Side-chain variants of a nanobody against an alphaproteobacterial YPEB domain protein

The target was the peptidase propeptide and YPEB domain-containing protein from Alphaproteobacteria.

Target sequence: MLKPILCAAALAWAVTPALAADEQDMASAEETAKVAEAIARIGCKPDPQAGVEKERDDLYEVDDAQCEIGQYDIKLNADFVITSMTLD

Starting nanobody, numbered sequentially along the chain: QVQLVESGGGVVQPGRSLRLSCAASGFTISGGLLGWYRQAPGKQRELVASIIVIVGITNYADSVKGRFTISRDNSKNTMYLQMNSLKPEDTAVYYCAKLEVVGGEFVRYWGQGTQVTVSS

The predicted pose of the binder on its target:
């Protein structure tokens, strides 16, 4: 009856992005630019390799921000206001 | 144009206090990183204290921890350095500075400095 079961073919290609990003999304290019601009005012820049994460619609996170005064993890709210900085 | 003007320097005896002021114009301090640096004769300019104004995070050189306090008054666009228990080794020209990133590079804007002399 149900043999040639082939149909599972679609599984490999469709799954990757959803599984990799289901806990958090990366910020869009526009959002990333706004975050970079916000932290530039306090002498920080994003780590090129870490990027800017968007944990929820109201929370941005910059891991390993490169600041002249040290390396910090930075959180911002939906209005791109810095709400916390933690020394790495 | 960004300008920083220090004031409050002078000659004091060891153990006394001074308060420095840094009046800012051409930008609003509430969204910035500001700091105090000092340069003693024959030495390199060094960070003394800094403040990330929006979150109130401060950082101090080990040599001044517990004696110096950085603060601000956003309504006057002014930063302060309260210097208590002054020692002869605190003798230096003190500069306030604004730090930011422009075009991917760290940029500092300096005041002209105010002399602090601690001597017997």
């Amino acid at each position: 009856m149900l043999k040639p079961i082939l149909c599972a073919a679609a599984l490999a290609w469709a799954v990757t992005p959803a599984l990799a990003a289901d806990e958090q999304d990366m910020a869009s290019a526009e959002e990333t630019a706004k975050v970079a601009e916000a932290i530039a005012r306090i002498g920080c820049k994003p780590d090129p390799q870490a990027g800017v994460e968007k944990e929820r619609d109201d929370l941005y996170e910059v891991d390993d921000a490169q600041c002249e005064i040290g390396q910090y993890d930075i959180k911002l709210n939906a209005d791109f206001v810095i709400t916390s900085m933690t020394l790495d | 144009q960004v300008q920083l003007v220090e004031s409050g320097g002078g000659v004091v005896q060891p153990g006394r206090s001074l308060r420095l002021s840094c009046a800012a114009s051409g930008f609003t301090i509430s969204g910035g990183l500001l700091g105090w640096y000092r340069q003693a004769p024959g030495k390199q300019r060094e960070l003394v204290a800094s403040i990330i104004v929006i979150v109130g995070i401060t950082n101090y050189a080990d040599s001044v921890k517990g004696r110096f306090t950085i603060s601000r008054d956003n309504s006057k666009n002014t930063m302060y350095l309260q210097m208590n228990s002054l020692k002869p080794e605190d003798t230096a020209v003190y500069y306030c500075a604004k730090l930011e990133v422009v075009g991917g590079e760290f940029v500092r804007y300096w005041g002209q400095g105010t002399q602090v002399t601690v001597s017997s």

Every statement about binding rests on a computed assessment of a predicted structure, and nothing was measured.

Round 1 changed binder Val101 to Gln in CDR3. The valine lay against target Ala40, Gly43 and Cys44 and shared a backbone hydrogen bond with Ala40. The change was expected to hurt, and the starting design remained the incumbent. The variant could not be placed reliably on the target, so it is only an inference that a longer, polar side chain suited this close approach poorly.

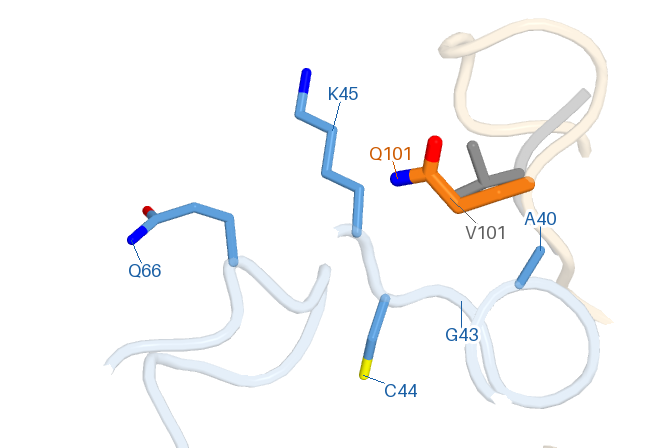
Binder Val101 to Gln near target Ala40, Gly43 and Cys44, with the old side chain gray, the new one orange and target residues blue. These views use one predicted model apiece and draw its polar contacts as dashes; a bond that most other predictions lack is treated as absent in the text.

Round 2 combined Ile54 to Val and Ile57 to Phe in CDR2. Ile54 grazed target Val81 and Ile82, while Ile57 rested on target Met85. By the model, the variant was less likely to bind, and it was set aside. No dependable arrangement of the complex emerged, leaving the role of each change unknown.

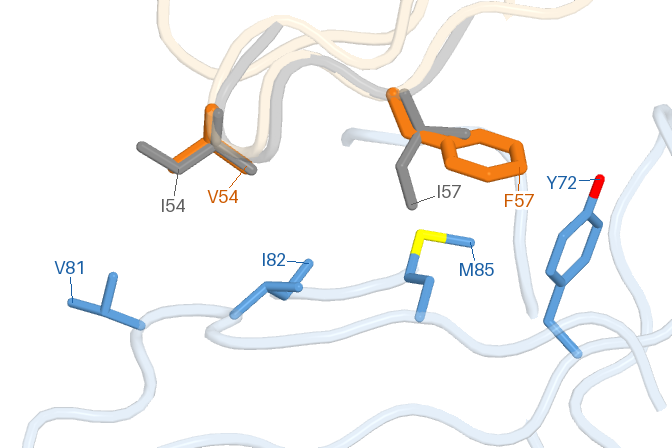
Binder Ile54 to Val and Ile57 to Phe, with target Tyr72, Val81, Ile82 and Met85.

Round 3 changed Gly31 to Asp and Gly32 to Tyr in CDR1, where both glycines only brushed target Arg41 and Ile42. The pair was expected to help and entered the incumbent. Asp31 remained peripheral, whereas Tyr32 settled against Arg41. An aromatic ring beside an arginine is a plausible source of the gain, although the two changes were not separated.

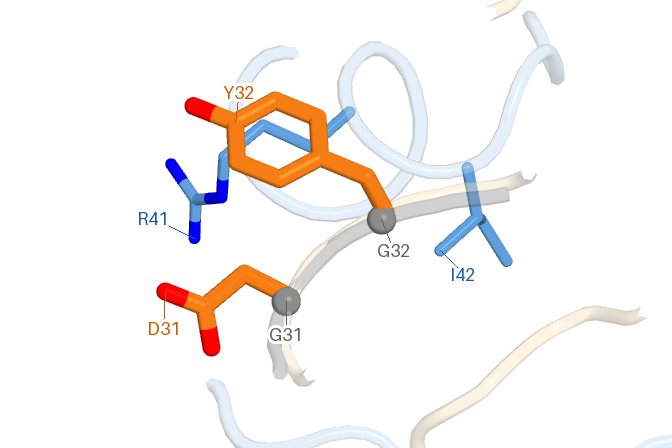
Binder Gly31 to Asp and Gly32 to Tyr, beside target Arg41 and Ile42.

Round 4 changed binder Ile57 to Thr at the contact with target Met85. Predicted binding was about the same, and isoleucine stayed. Threonine scarcely reached Met85, and binder Leu99 left target Glu68, but binder Ile54 and Val55 gained contacts with target Ile82 and Thr83, respectively. These gains may have offset the losses.

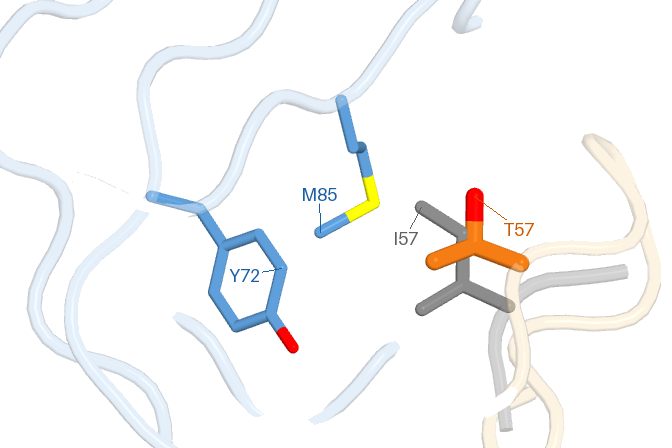
Binder Ile57 to Thr, with target Tyr72 and Met85.

In round 5, the same binder residue, still resting on target Met85, went from Ile57 to Leu. This variant was more likely to bind, by the model, and became the incumbent. Leucine lay against target Tyr72. Because the two side chains are isomers, the benefit probably came from shape, with a branch farther from the backbone meeting the aromatic ring more readily.

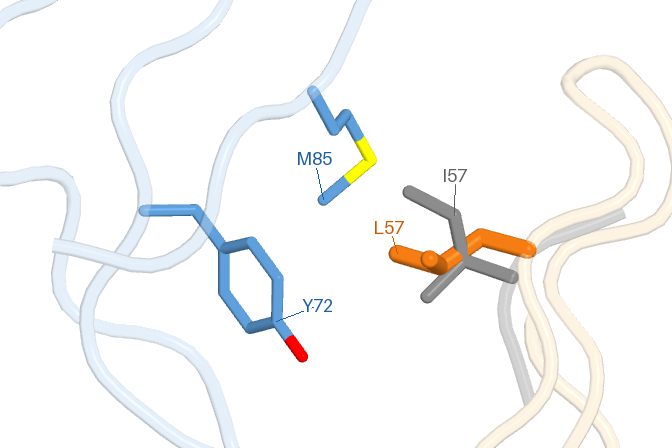
Binder Ile57 to Leu, with target Tyr72 and Met85.

Round 6 changed binder Leu57 to Gln at that contact with target Tyr72. The substitution was expected to hurt and was not kept. Glutamine made only glancing contact with target Tyr72 and Met85, suggesting that a flexible amide could not reproduce the fit of leucine on this largely nonpolar surface.

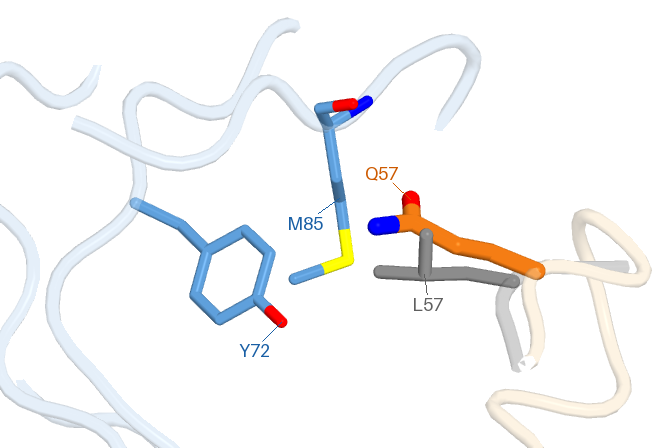
Binder Leu57 to Gln, with target Tyr72 and Met85.

Round 7 paired Val55 to Thr in CDR2 with Glu100 to Arg in CDR3. Val55 touched target Ile82 and Met85, and Glu100 lay along target Arg41. The pair was expected to make little difference, so the incumbent stood. Arg100 formed a salt bridge with target Glu37 and contacted Ala40 and Arg41, while Thr55 only skimmed Ile82. Binder Leu33 also lost target Ile69, and binder Phe106 lost target Lys45. The new charge pair may have been balanced by looser packing.

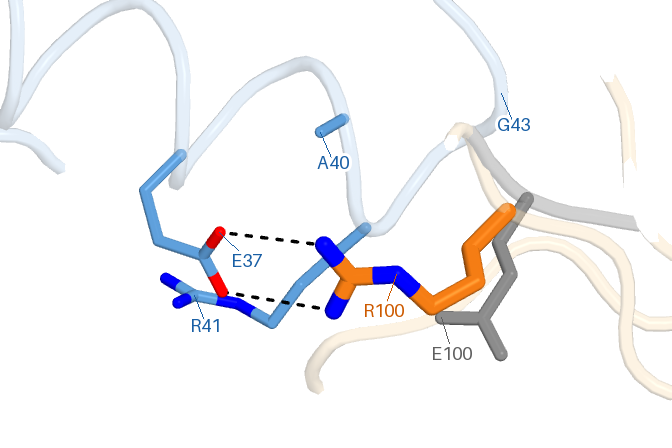
Binder Glu100 to Arg, with target Glu37, Ala40, Arg41 and Gly43.

Round 8 changed Leu33 to Tyr in CDR1 and Leu57 to Val in CDR2. Leu33 sat on target Ile42 and Ile69, and Leu57 on target Tyr72. The model made this variant less likely to bind, and both leucines were retained. Tyr33 kept both isoleucine contacts, with a hydrogen bond to target Glu68 and a backbone hydrogen bond to target Arg41. Val57, however, hardly reached Tyr72 or Met85. Binder Leu99 gained target Gly43, while binder Ile52 lost Ile69. Poorer CDR2 packing may have outweighed the hydrogen bonds.

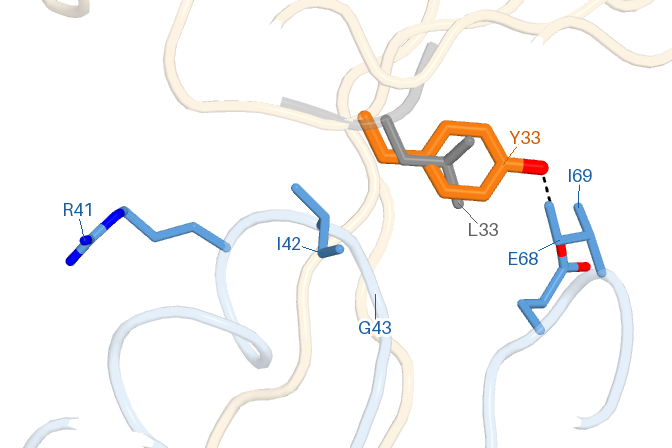
Binder Leu33 to Tyr, with target Arg41, Ile42, Glu68 and Ile69.

Round 9 changed binder Leu57 to Gly, again at the position facing target Tyr72. This was expected to hurt, and leucine stayed. Gly57 had no persistent partner, and binder Val55 and Leu99 parted from target Met85 and Glu68, respectively. Removing the side chain probably uncovered nonpolar surface and may also have loosened the loop.

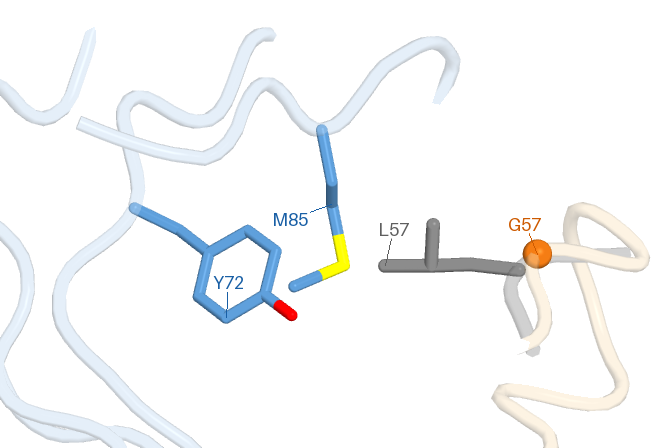
Binder Leu57 to Gly, with target Tyr72 and Met85.

Round 10 made three CDR3 changes: Leu99 to Gln, Glu100 to Asp and Arg108 to Gly. Leu99 leaned on target Glu68, Arg108 formed a salt bridge with it, and Glu100 contacted target Arg41. The variant was far less likely to bind, by the model, and was dropped. Gln99 still met Glu68, but Gly108 made no lasting contact and Asp100 only grazed target Ala40, Arg41 and Gly43. Binder Ile52 also lost target Ile69. The missing salt bridge was a likely contributor, though its effect was not isolated.

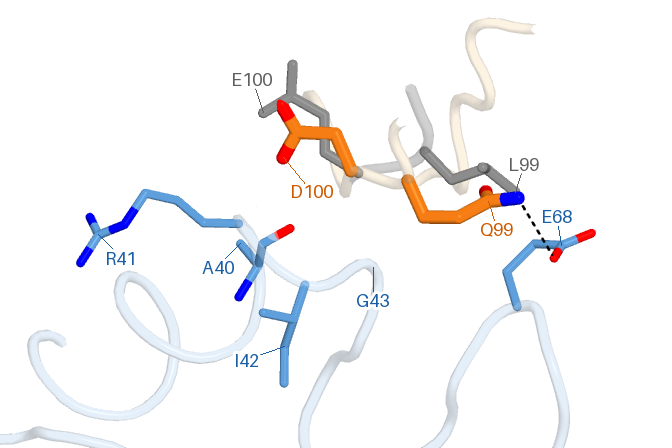
Binder Leu99 to Gln and Glu100 to Asp, with target Ala40, Arg41, Gly43 and Glu68.

Round 11 changed binder Arg108 to Lys at the salt bridge with target Glu68. Lysine was expected to help and was carried forward. It formed the same bridge, preserving a positive charge opposite the acidic side chain, so its contacts did not explain the preference over arginine.

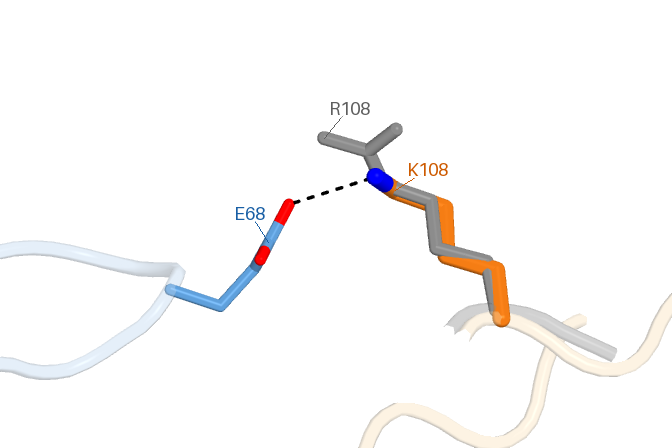
Binder Arg108 to Lys, with target Glu68.

Round 12 changed Phe106 to Val in CDR3. The ring had spread across target Gly43, Lys45, Gln66, Cys67 and Glu68. By the model, binding became much less likely, and phenylalanine was kept. The variant had no trustworthy placement on the target. A small, branched side chain presumably could not cover the loop and strand surface that the ring had spanned.

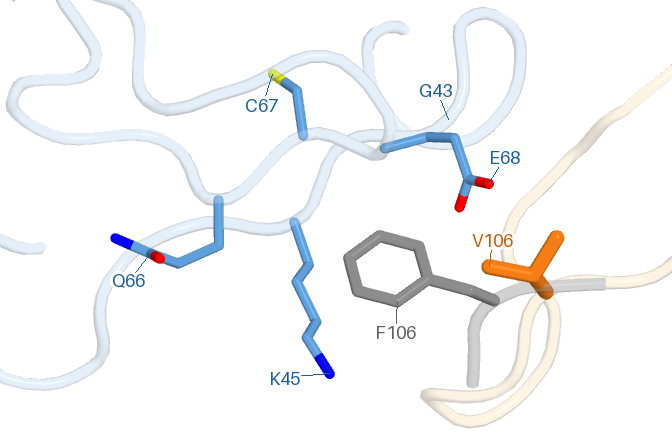
Binder Phe106 to Val, with target Gly43, Lys45, Gln66, Cys67 and Glu68.

Round 13 combined binder Asp31 to Lys, Tyr32 to Trp and Phe106 to Arg. Asp31 brushed target Arg41 and Ile42, Tyr32 rested on Arg41, and Phe106 covered the patch around target Lys45 and Cys67. The set was expected to hurt greatly and was rejected. Lys31 and Trp32 kept their predecessors' contacts. Arg106 touched target Glu68 and hydrogen-bonded to the target backbone at Gly43 and Gln66, but brought its positive charge close to Lys45. Binder Leu33, Val55 and Leu57 lost contacts with target Ile69, Ile82 and Met85, respectively. Repulsion and loss of the ring were plausible causes, the latter consistent with round 12.

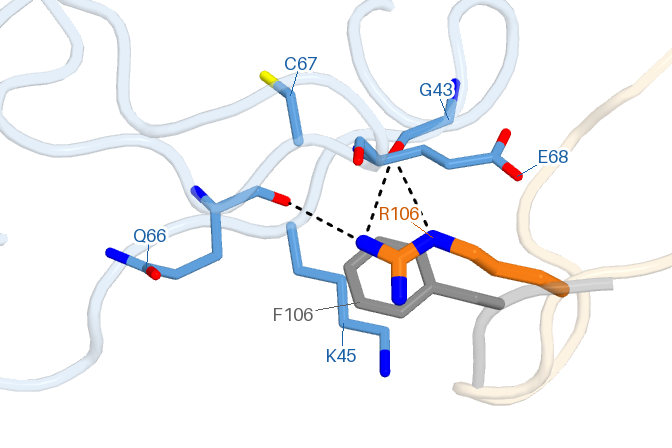
Binder Phe106 to Arg, with target Gly43, Lys45, Gln66 and Glu68.

Round 14 changed Ile52 to Leu in CDR2, where isoleucine touched target Ile42, Ile69 and Met85. The modelled variant was less likely to bind and did not replace the incumbent. Leu52 retained only Ile42. Binder Ile54 gained target Ile82, but binder Leu33 lost a backbone hydrogen bond that it made to target Arg41 in the incumbent. Leucine apparently filled this hydrophobic site less completely, despite its equal size.

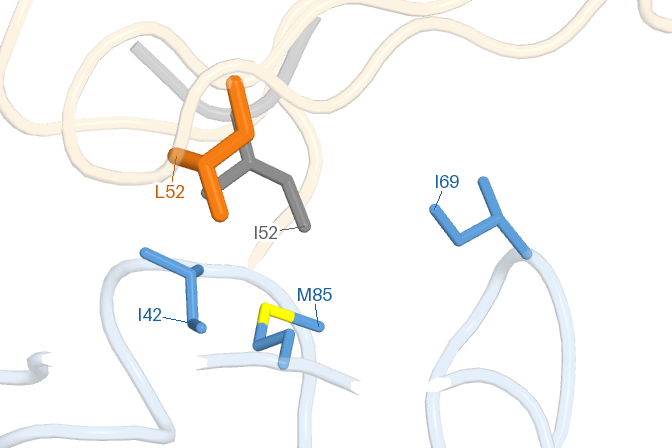
Binder Ile52 to Leu, with target Ile42, Ile69 and Met85.

Round 15 changed binder Tyr32 to Pro at the contact with target Arg41. Proline was expected to hurt severely, so tyrosine remained. Pro32 only skimmed target Arg41 and Ile42, and Arg41 lost both its backbone hydrogen bond with binder Leu33 and its contact with binder Glu100. Beyond removing the aromatic ring, proline may have forced an unsuitable backbone shape on CDR1.

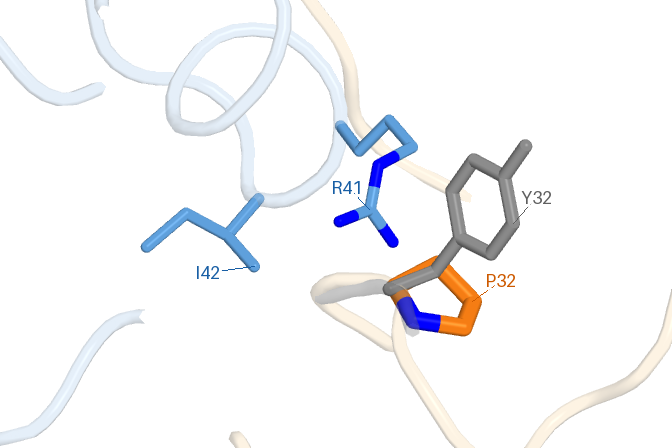
Binder Tyr32 to Pro, with target Arg41 and Ile42.

Round 16 changed binder Leu99 to Arg, where leucine lay against target Glu68. The result was less likely to bind, by the model, and was not retained. Arg99 did form a salt bridge with Glu68, but binder Leu33, Val55 and Leu57 came away from target Ile69, Ile82 and Met85, respectively. With binder Lys108 already paired to Glu68, another positive charge may have added too little to repay the lost packing.

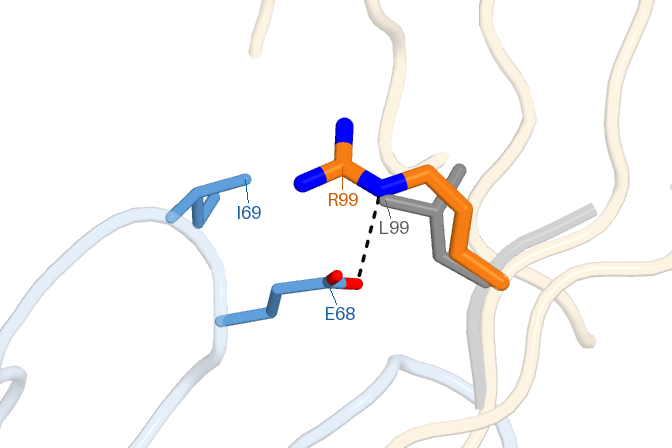
Binder Leu99 to Arg, with target Glu68 and Ile69.

Round 17 combined binder Tyr32 to Gly, Phe106 to Pro and Lys108 to Tyr. The original residues engaged target Arg41, the patch around target Cys67, and target Glu68, respectively. Together the changes were expected to hurt badly, and the incumbent held. Gly32 just reached target Arg41 and Ile42, Pro106 kept only Glu68, and Tyr108 found no stable partner. Binder Leu33 lost its backbone bond to Arg41, although binder Ile54 gained target Ile82. The loss of both ring contacts and the salt bridge probably mattered, but their shares could not be assigned.

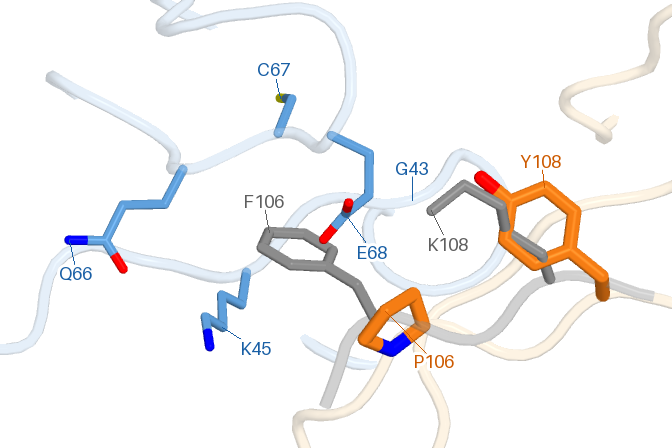
Binder Phe106 to Pro and Lys108 to Tyr, with target Gly43, Lys45, Gln66, Cys67 and Glu68.

Round 18 combined binder Tyr32 to Ser, Ile52 to Trp and Leu99 to Met. On the target, Tyr32 contacted Arg41, Ile52 met Ile42, Ile69 and Met85, and Leu99 touched Glu68. The variant was more likely to bind, by the model, and became the incumbent. Trp52 kept the isoleucine's partners, extended to target Cys44, Cys67 and Tyr72, and hydrogen-bonded to the Ile42 backbone. Met99 stayed on Glu68, while Ser32 only brushed Arg41 and Ile42. Binder Ile54 gained target Ile82, binder Phe106 lost target Gly43, and binder Leu33 lost its backbone bond to Arg41. Fuller occupation of the hydrophobic site by tryptophan was the likeliest explanation, although that change was never tested alone.

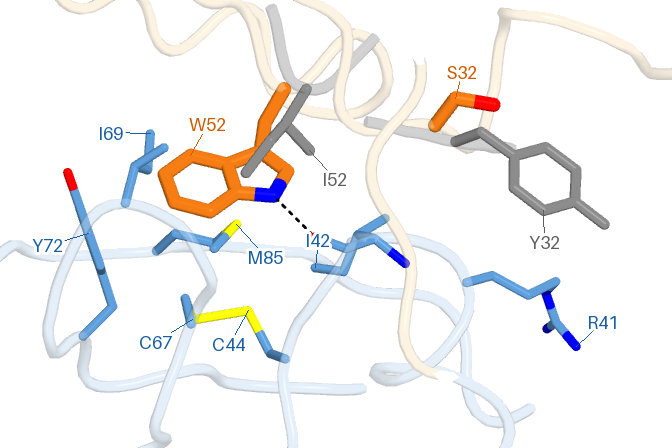
Binder Ile52 to Trp and Tyr32 to Ser, with target Arg41, Ile42, Cys44, Cys67, Ile69, Tyr72 and Met85.

The round 18 variant was the best overall, differing from the start by Asp31, Ser32, Trp52, Leu57, Met99 and Lys108. By the model, it was far more likely to bind than the starting design, and its interface was predicted with confidence.

Final sequence: QVQLVESGGGVVQPGRSLRLSCAASGFTISDSLLGWYRQAPGKQRELVASIWVIVGLTNYADSVKGRFTISRDNSKNTMYLQMNSLKPEDTAVYYCAKMEVVGGEFVKYWGQGTQVTVSS

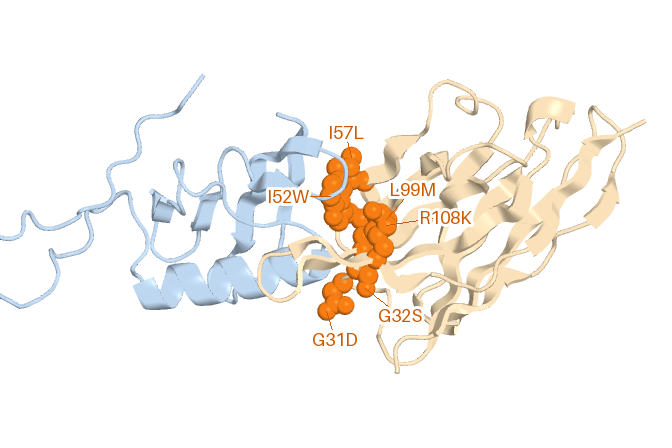
The whole final complex, with the target pale blue, the binder pale orange and side chains that differ from the start as orange spheres.

Overall, the predictions favored well-fitted nonpolar side chains over target Ile42, Ile69, Tyr72 and Met85. In the best design, binder Trp52 spanned this surface, flanked by Leu33, framework Leu47, Val55 and Leu57, while binder Ile54 reached target Ile82 and binder Asn59 hydrogen-bonded to Tyr72. Shape mattered alongside hydrophobicity, since leucine was preferred to isoleucine at position 57 and the reverse held at 52.

In CDR3, the predictions favored a compact Val101 against target Ala40, Gly43 and Cys44, and an aromatic Phe106 across target Lys45 and Gln66 to Glu68. The backbones of binder Val101 and Gly104 supplied hydrogen bonds to Ala40 and Lys45, and binder Glu100 lay on target Arg41. Target Glu68 was best served by lysine at binder position 108, with an uncharged leucine or methionine at 99.

Single changes argued against glutamine at binder position 101, valine at 106, proline at 32, arginine at 99, and glycine or glutamine at 57. Every variant that removed the Phe106 ring or the positive charge at 108 was predicted to fare much worse, though most carried other changes too. Added salt bridges and hydrogen bonds brought no predicted benefit when the surrounding hydrophobic packing was lost.